# Reading a Nanobody Interface, Mutation by Mutation

The target is pyridoxamine 5'-phosphate oxidase from Microbacteriaceae.

Target sequence: MRHGWITTLRRDGSPRTSRVWFVESGGGIWLATAEANRKVADIRRDARSTFAIEGCHGAQAMTASIEPIDSELGVLASFKRDYDGWDAADSAVDGPRVLIRLTPASHVSL

Starting nanobody, with residues counted in sequence from the first: QVQLVESGGGSVQAGGSLRLSCVASGDTSSIQVYGWFRQAPGKEREGVAALIILLGKTYYADSVKGRFTVSLDNAKNTVYLQMNSLKPEDTALYYCAASPEYDDDDLHPSDYDYWGQGTQVTVSA

Computed backbone of the complex, before any changes:
Amino acid sequence: MRHGWITTLRRDGSPRTSRVWFVESGGGIWLATAEANRKVADIRRDARSTFAIEGCHGAQAMTASIEPIDSELGVLASFKRDYDGWDAADSAVDGPRVLIRLTPASHVSL
Amino acid sequence: QVQLVESGGGSVQAGGSLRLSCVASGDTSSIQVYGWFRQAPGKEREGVAALIILLGKTYYADSVKGRFTVSLDNAKNTVYLQMNSLKPEDTALYYCAASPEYDDDDLHPSDYDYWGQGTQVTVSA
């Protein structure tokens, strides 16, 4: 199981930093979270983000996008494989879920 | 559109208790979190407590933890703040707030969309 840190921007421009599980697939980093989570709202408002893998050096500038939870079945399979059978699409506890896709930003000024 | 109306404020001596109520009306089905905030004269508004509806999880500022309890009667769209062991530093205008989004342990005022007008709590020594 691996953790990373995503930073998104609040409405007032201040940072929100969250510790997350993630998978690497298709040249991107993927998270799964409840659609009602504030990091989802942050990303929909401003796609600028950073990501840092726990135990590695340096945060990397990323562009974030919100994707349907079932848009990448390989990603869901990877979450189940890497996180002790975790069903990233399970909505029973925290409601509908989405994927967050992170891709390296070409050039980012923060 | 969501409207929030607080009630239950008043004056009490230190060590006393008060229970605040906040009734939500309008498009309440969209609400995911209720928060209580407070503002003393000359100070910034600060988070006191929050309740995430679907998770039933609650969060408290360190200064009130163990003394205050937030609860929800979802059928009545009413959130409560039970305040026990009140101290003079709890004196403030208390606001109910609501948002269609939530986060873990986030008592930041800028994250909330809807606000009540506030109810005054005064705690005398």

Every structure and every outcome here is computed, a model's in silico estimate of binding taken from its interface score, and nothing has been measured.

## CDR3 among the arginines

The first mutant carries Y102W/Y112D/D113Y, all in CDR3. The complex it forms with the target is predicted to be looser than with the parent, which here is the starting design. In the parent, the binder's Y102 lies against the target's A36, and its backbone hydrogen-bonds with the backbone of A36 and R38. D113 forms a salt bridge with the target's R11, while Y112 only grazes R11 and R38. The model offers no trustworthy pose for the mutant, so its new contacts can't be read. D113Y does swap a negative charge facing an arginine for a neutral ring, which may contribute, but three mutations share the result. The parent stays as it was.

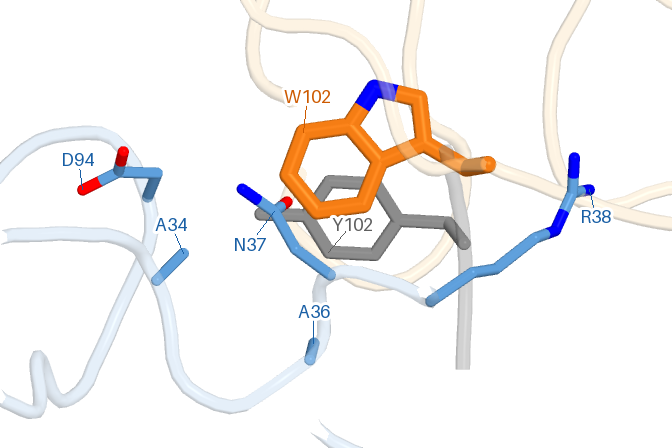
Close-up of Y102W near the target's A34, A36, N37, R38 and D94, with the old side chain in gray, the new one in orange and the target's residues in blue. In every panel, a dashed line is a polar contact in that particular model; the description keeps to bonds found in a majority of the models.

The next mutant tests L55Y/Y102L/D111E, one mutation in CDR2 and two in CDR3. Introducing them into the binder decreases its predicted affinity for the target. In the parent, L55 rests on the target's V93 and D94. D111 is far busier: it forms salt bridges with R10, R16 and R38, packs against R38, and adds a backbone hydrogen bond to R38. The mutant's pose is too uncertain to show what replaces these contacts. D111E keeps the negative charge, but Y102L gives up an aromatic ring beside A36, which is one possible cost. The parent is kept.

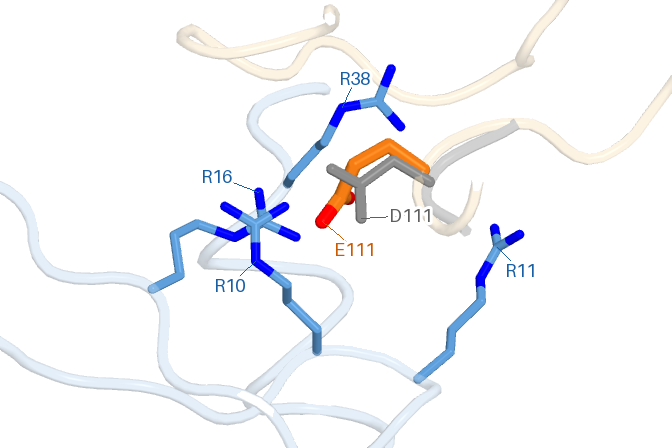
Close-up of D111E, laid onto the parent's pose, near the target's R10, R11, R16 and R38.

S99R/D111N/Y112N comes next, again all in CDR3. Under these mutations, the predicted affinity of this binder moves sharply downward. The parent's S99 hydrogen-bonds to the target's R38, and D111 is the residue that pairs with R10, R16 and R38. No reliable pose emerges for the mutant. Charge offers a plausible reason: S99R adds a positive side chain close to the target's arginines, while D111N removes a negative one. The model can't say how much each mutation matters, and the parent remains.

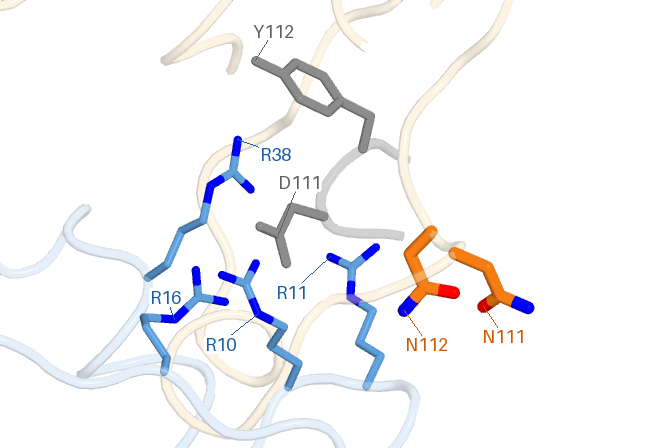
Close-up of D111N and Y112N, laid onto the parent's pose, near the target's R10, R11, R16 and R38.

E101Y/D103K changes two acidic residues in CDR3. As a result, affinity toward the target is predicted to be lost, by a plain margin. In the parent, E101 forms a salt bridge with the target's R11, packs on R38 and A41, and makes a backbone hydrogen bond to R38. D103 forms a salt bridge with R16 and lies against R38. The mutant's own contacts are unresolved. The likeliest difficulty is D103K, which would place a positive charge where an aspartate had faced two arginines. The parent does not change.

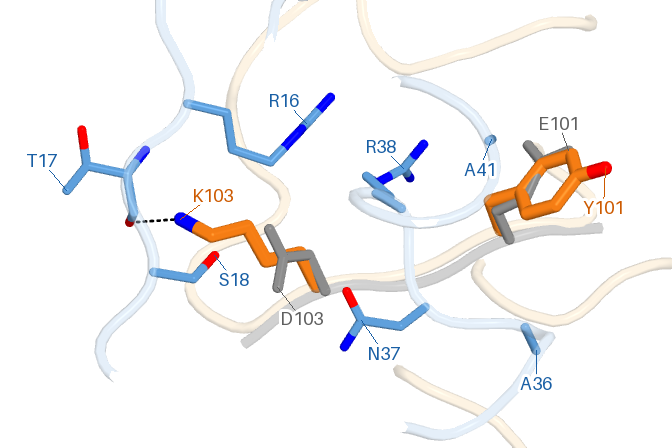
Close-up of E101Y and D103K near the target's R16, T17, S18, A36, N37, R38 and A41.

## CDR1, CDR2 and both ends of CDR3

I31V/E101Y/S110K pairs a mutation in CDR1 with two in CDR3. Introducing it is predicted to raise binding to the target. Y101 gives up the glutamate's salt bridge with R11, but it keeps the backbone hydrogen bond to R38 and now packs on A36 as well as R38 and A41. S110 had only rested on the target's D12; K110 still does, and adds a salt bridge with D12 and a backbone hydrogen bond to R11. Residue 31 has no steady contact before or after. A large, mostly nonpolar side chain beside two alanines may help at 101, though the gain belongs to the trio. E101Y also appeared in the previous mutant, which makes D103K the likelier source of that loss. This mutant becomes the parent.

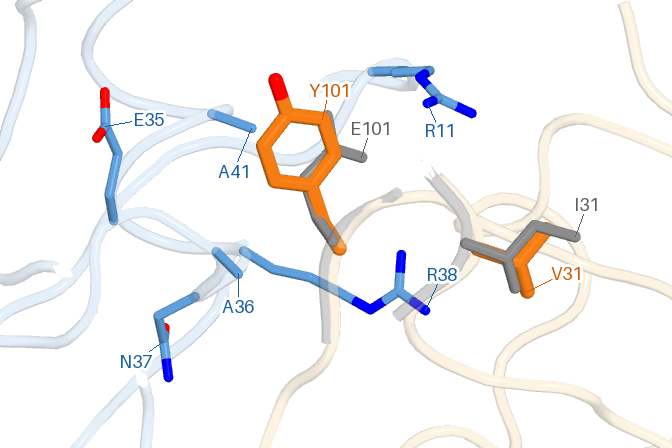
Close-up of E101Y and I31V near the target's R11, E35, A36, N37, R38 and A41.

Y102S/D106E returns to the middle of CDR3. The complex formed by the target and this binder is likely much looser than with the parent, according to the model. The parent's Y102 lies on A36 and is tied through its backbone to A36 and R38, while D106 forms a salt bridge with R38. No dependable pose exists for the mutant. Glutamate preserves the charge at 106, whereas serine is too small to replace the tyrosine's ring, so Y102S is the more obvious suspect, though it isn't isolated here. The parent carries forward.

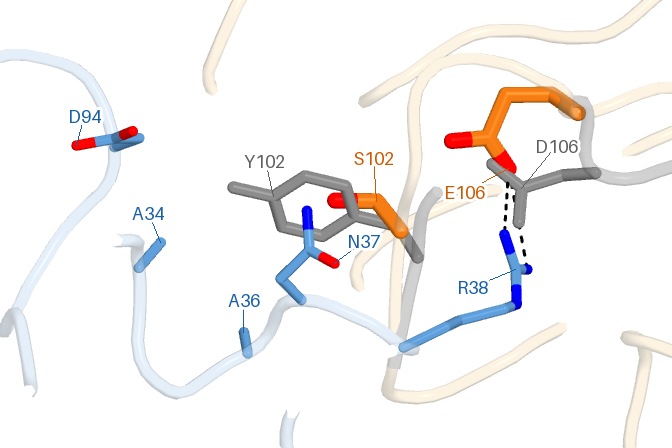
Close-up of Y102S and D106E near the target's A34, A36, N37, R38 and D94.

I53P/K110S combines a CDR2 mutation with a return to the original serine at 110. Introducing it into the binder increases its predicted affinity for the target. The contacts don't explain why. Residue 53 touches nothing steadily, either as isoleucine or as proline. S110 still rests on the target's D12, but the lysine's salt bridge with D12 and its backbone hydrogen bond to R11 are both gone. It seems those extra contacts could be spared, at least alongside I53P. The mutant becomes the new parent, carrying V31, P53, Y101 and S110.

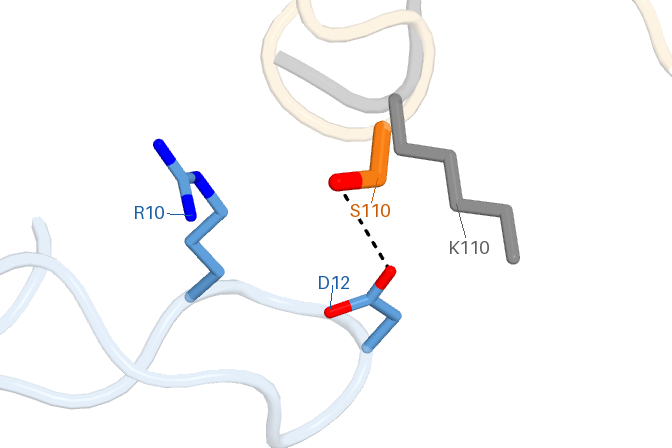
Close-up of K110S near the target's R10 and D12.

## The middle of CDR3, facing R16 and R38

D103L/P109V makes two CDR3 positions more hydrophobic. Under these mutations, the model expects the binder's affinity to move a long way downward. D103 had packed on the target's R16 and R38 and formed a salt bridge with R16. L103 still packs on both arginines, but an uncharged side chain can't keep the salt bridge. P109 has no steady contact, and neither does V109. The missing salt bridge is the only visible difference, and it may not account for so large a drop. P109V could matter in a way the contacts don't show. The parent is retained.

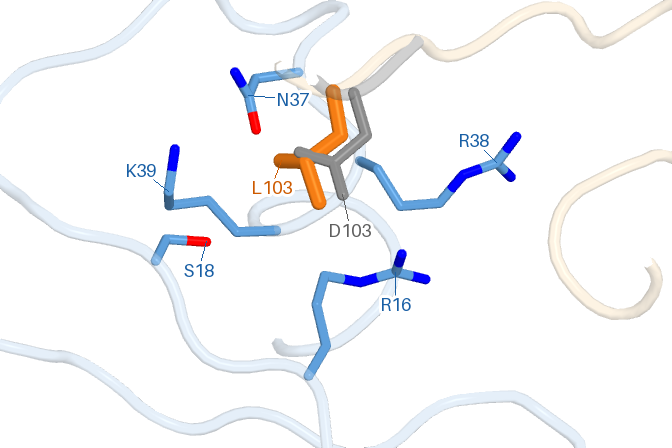
Close-up of D103L near the target's R16, S18, N37, R38 and K39.

Q32K/Y101L/D103L joins a CDR1 mutation to two in CDR3. As a result, affinity toward the target is predicted to be gained. K32 only skims A36, where Q32 had packed. L101 keeps its packing on A36 and R38 but loses N37, A41 and the backbone hydrogen bond to R38. L103 packs on R38 alone and no longer pairs with R16. Elsewhere, Y102 now also packs on N37 and D94, and D104 gains a hydrogen bond to S18, while D106 loses its salt bridge with R38, D111 its packing on R38, and L54 its packing on D94. The improved fit around Y102 and D104 may outweigh the losses. D103L was also present in the previous mutant, so its effect appears to depend on its company. This mutant becomes the parent.

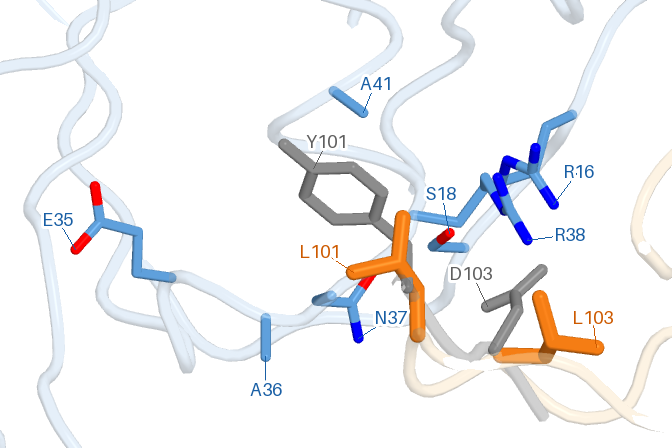
Close-up of Y101L and D103L near the target's R16, S18, E35, A36, N37, R38 and A41.

Y102K/D111G/Y112H alters three CDR3 positions. Introducing these mutations is predicted to lower binding to the target substantially. In the parent, Y102 packs on A36, N37 and D94, with its backbone bonded to that of A36 and R38. D111 forms salt bridges with R10 and R16 and a backbone hydrogen bond to R38, and Y112 just reaches R11. The mutant's contacts can't be placed with confidence. Glycine has no side chain to offer R10 and R16, a likely weakness, though the other two mutations may add to it. The parent stands.

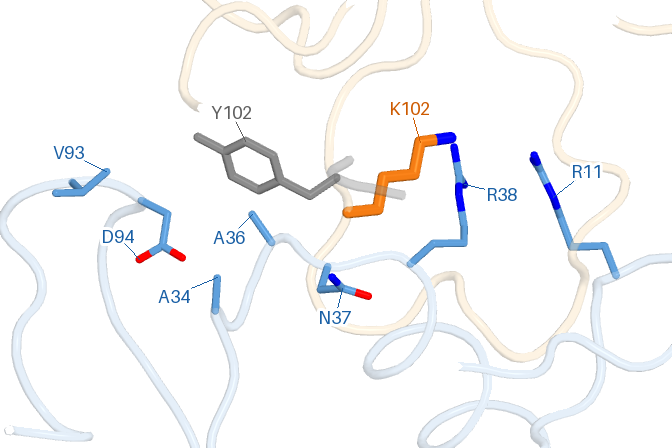
Close-up of Y102K, laid onto the parent's pose, near the target's R11, A34, A36, N37, R38, V93 and D94.

D104E/Y112G makes one conservative change and one drastic one. The complex formed by the target and this binder is predicted to be looser than with the parent. D104 hydrogen-bonds to the target's S18 and N37, packs on S18 and forms a salt bridge with K39. E104 keeps N37 and K39 but loses S18 entirely. G112 gives up the slight contact with R11, and Y102 no longer packs on N37. Glutamate has the same charge as aspartate but is longer, and that extra length may suit the space near S18 poorly. The parent is unchanged.

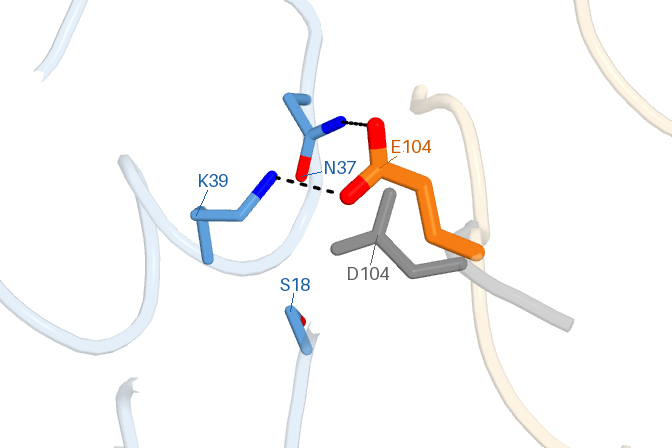
Close-up of D104E near the target's S18, N37 and K39.

## Tyrosine 102 and its neighbors

S99F/Y102F places two phenylalanines in CDR3. Introducing them into the binder greatly decreases its predicted affinity for the target. The parent's S99 hydrogen-bonds to R38, and Y102 makes its usual backbone bonds while packing on A36, N37 and D94. The model finds no pose firm enough to describe for the mutant. Phenylalanine's side chain can't form hydrogen bonds as serine's does, so the link from 99 to R38 would be lost. Whether Y102F also hurts can't be told from this pair. The parent persists.

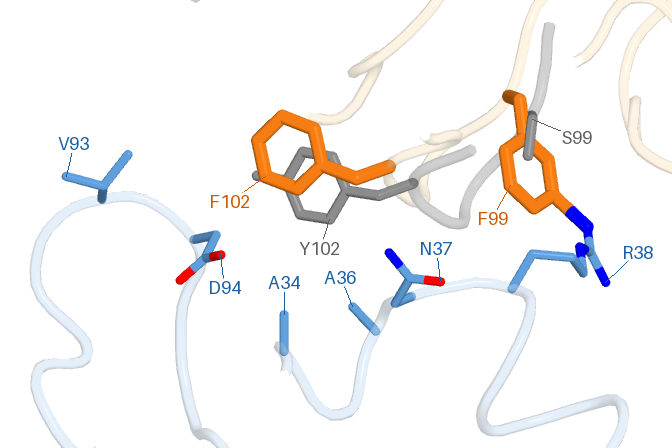
Close-up of S99F and Y102F near the target's A34, A36, N37, R38, V93 and D94.

L103W/D104P/D106R rebuilds the middle of the loop. Under these mutations, the binder's predicted affinity moves far downward. In the parent, L103 packs on R38, D104 serves S18, N37 and K39, and D106 forms a salt bridge with R10. The mutant's arrangement remains unclear. Two negative charges disappear from a stretch facing basic residues, and D106R puts a positive one near R10, so repulsion is a reasonable suspicion. The share due to each mutation is unknown. The parent remains in place.

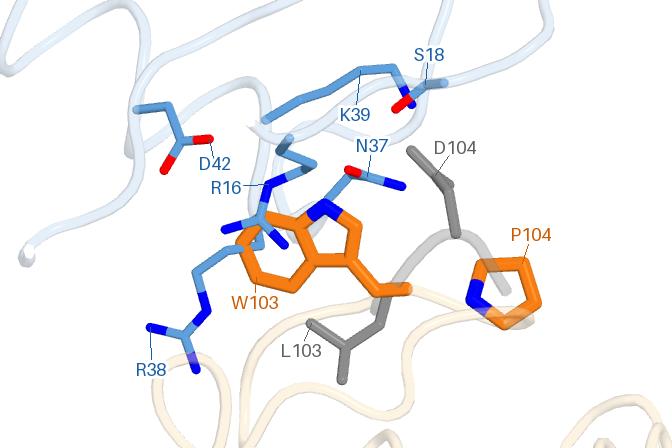
Close-up of L103W and D104P, laid onto the parent's pose, near the target's R16, S18, N37, R38, K39 and D42.

L101I/Y102F looks gentle, since each mutation preserves much of the side chain's character. As a result of it, affinity toward the target is predicted to be heavily lost. L101 packs on A36 and R38, and Y102 packs on A36, N37 and D94. With no credible pose for the mutant, the contacts don't explain the size of the drop. Y102F removes only a hydroxyl, and the parent's contacts show no hydrogen bond made by that group. The parent is still the one to build on.

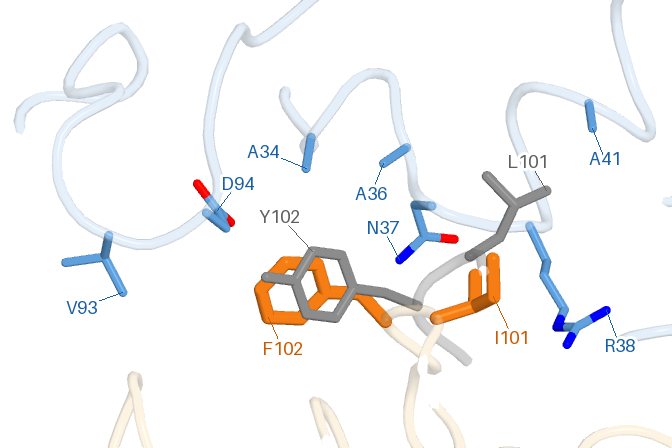
Close-up of L101I and Y102F near the target's A34, A36, N37, R38, A41, V93 and D94.

## The far side of the CDR3 loop

H108K/D111W acts on two residues that face R10. Introducing it is predicted to lower binding to the target by a large amount. The parent's H108 packs on R10, while D111 forms salt bridges with R10 and R16 and a backbone hydrogen bond to R38. The mutant has no pose worth interpreting. The exchange adds a positive charge and removes a negative one beside arginines, which is unfavorable on charge alone. The parent keeps its place.

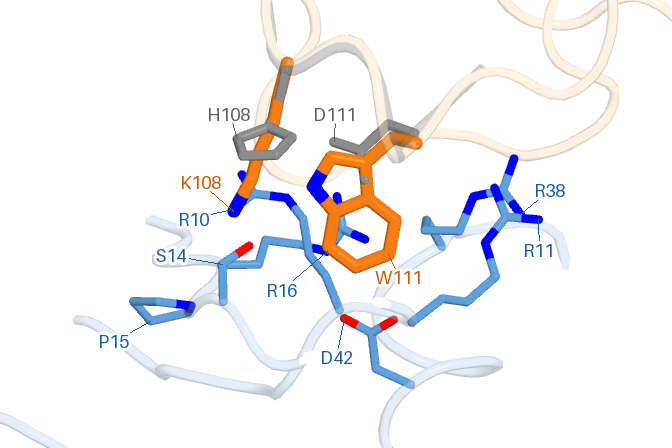
Close-up of H108K and D111W, laid onto the parent's pose, near the target's R10, R11, S14, P15, R16, R38 and D42.

Y102I/D106H/S110V gives a mutant whose contacts can be read. The complex it forms with the target is likely much looser than with the parent, in the model's estimate. I102 keeps the backbone bonds to A36 and R38 and packs on A36 and D94, but loses N37. H106 has no steady contact in place of the salt bridge with R10. V110 packs on R10 but loses the backbone hydrogen bond to R11. Beyond the mutated sites, H108 comes away from R10 and D113 loses its salt bridge with R11. The loss of charged pairing fits the drop, although no single mutation can be blamed. The parent goes on.

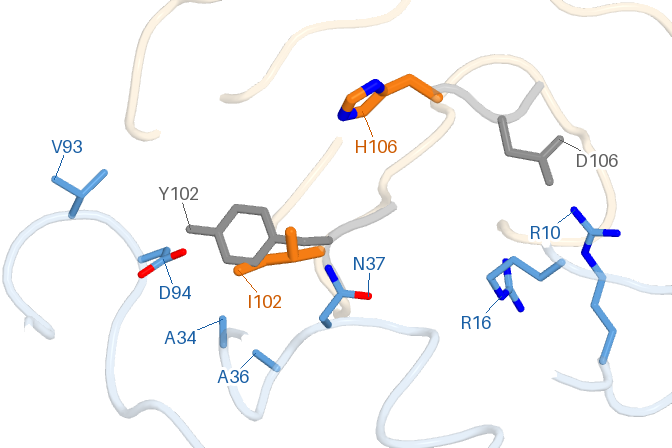
Close-up of Y102I and D106H near the target's R10, R16, A34, A36, N37, V93 and D94.

P100A/Y102P/D106E spans the first half of CDR3. Introducing it into the binder strongly decreases its predicted affinity for the target. P100 has only a marginal contact with R38, Y102 packs on A36, N37 and D94, and D106 pairs with R10. The mutant's pose is not reliable. Proline lacks the broad aromatic ring that covers those three residues, a probable cost, while D106E at least retains its charge. The parent is not replaced.

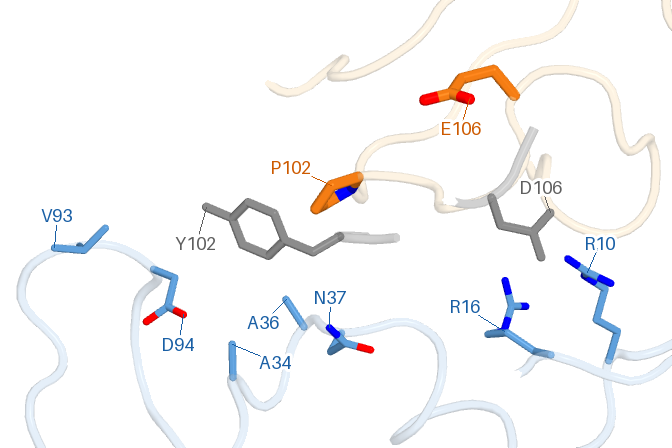
Close-up of Y102P and D106E near the target's R10, R16, A34, A36, N37, V93 and D94.

L54F/L101F/D106N enlarges two hydrophobic side chains and neutralizes an acid. Under these mutations, the binder's affinity is predicted to move steeply downward. F101 actually touches more of the target than L101, reaching A36, N37, R38 and A41. F54 makes only faint contact with A92 and V93, and L55 gains packing on V93. Against that, N106 has no steady contact where D106 had paired with R10, Y102 loses N37, H108 loses R10, and S110 loses its backbone hydrogen bond to R11. Added packing evidently doesn't compensate, and the lost charge at 106 may be part of the reason. The parent holds.

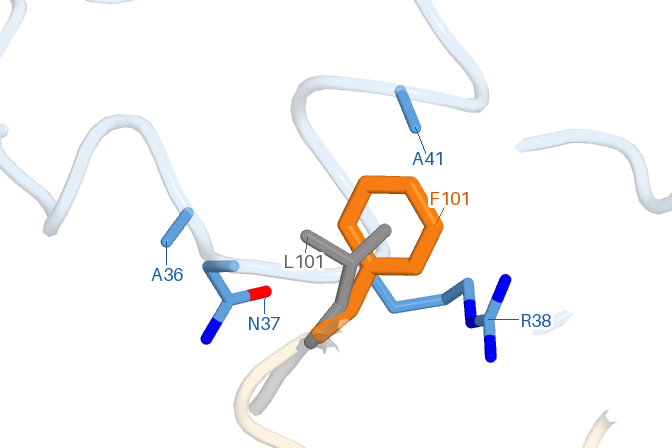
Close-up of L101F near the target's A36, N37, R38 and A41.

D104P/D113P replaces two CDR3 aspartates with prolines. As a result, affinity toward the target is predicted to be lost by a wide margin. D104 hydrogen-bonds to S18 and N37, packs on S18 and pairs with K39; D113 forms salt bridges with R11 and R38. The mutant's new contacts can't be determined. Proline carries no charge, so neither position could keep its salt bridges, which fits the loss without dividing it between the two. The parent stays.

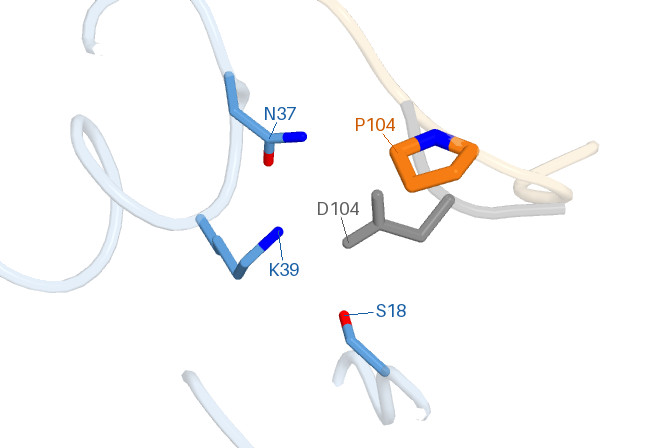
Close-up of D104P, laid onto the parent's pose, near the target's S18, N37 and K39.

## The final design

The best design overall is the mutant that brought in Q32K/Y101L/D103L, and its predicted affinity is far above that of the starting nanobody. Compared with the start, it carries I31V, Q32K, I53P, E101L and D103L.

Final sequence: QVQLVESGGGSVQAGGSLRLSCVASGDTSSVKVYGWFRQAPGKEREGVAALIPLLGKTYYADSVKGRFTVSLDNAKNTVYLQMNSLKPEDTALYYCAASPLYLDDDLHPSDYDYWGQGTQVTVSA

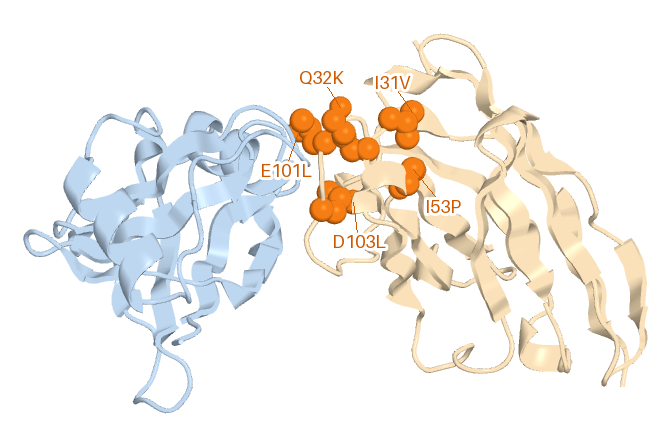
The whole final complex, with the target in pale blue, the binder in pale orange, and the side chains that differ from the start as orange spheres.

## What this target wants from a binder

The binding surface is rich in positive charge, and the predictions favor a CDR3 that answers it with aspartates. D111 pairs with R10 and R16, D106 with R10, D113 with R11 and R38, and D104 with K39 while also bonding to S18 and N37. Every replacement tried at these four positions came in a mutant predicted to bind less well. Even glutamate, which keeps the charge, never appeared in a better one, though it always had company.

Y102 is the other anchor. Its ring covers A36, N37 and D94, and its backbone bonds to A36 and R38. Tryptophan, phenylalanine, leucine, isoleucine, serine, lysine and proline all appeared there in weaker mutants, always with other mutations, so tyrosine is the favored choice even though the reason isn't fully visible. S99, with its hydrogen bond to R38, is also best left small and polar on this evidence.

Not every acid is needed. Position 101 improved in company with tyrosine and then leucine, which suggests a nonpolar side chain near A36. Leucine at 103 belongs to the best design but also to a much weaker mutant, so it depends on its surroundings. At 110, serine serves well, and lysine's extra contacts proved dispensable.

What the predictions advise against is adding positive charge near the arginines, removing the four aspartates, or trading them for more hydrophobic packing. Changes at 31, 32 and 53 accompanied gains, but their own contributions remain unknown.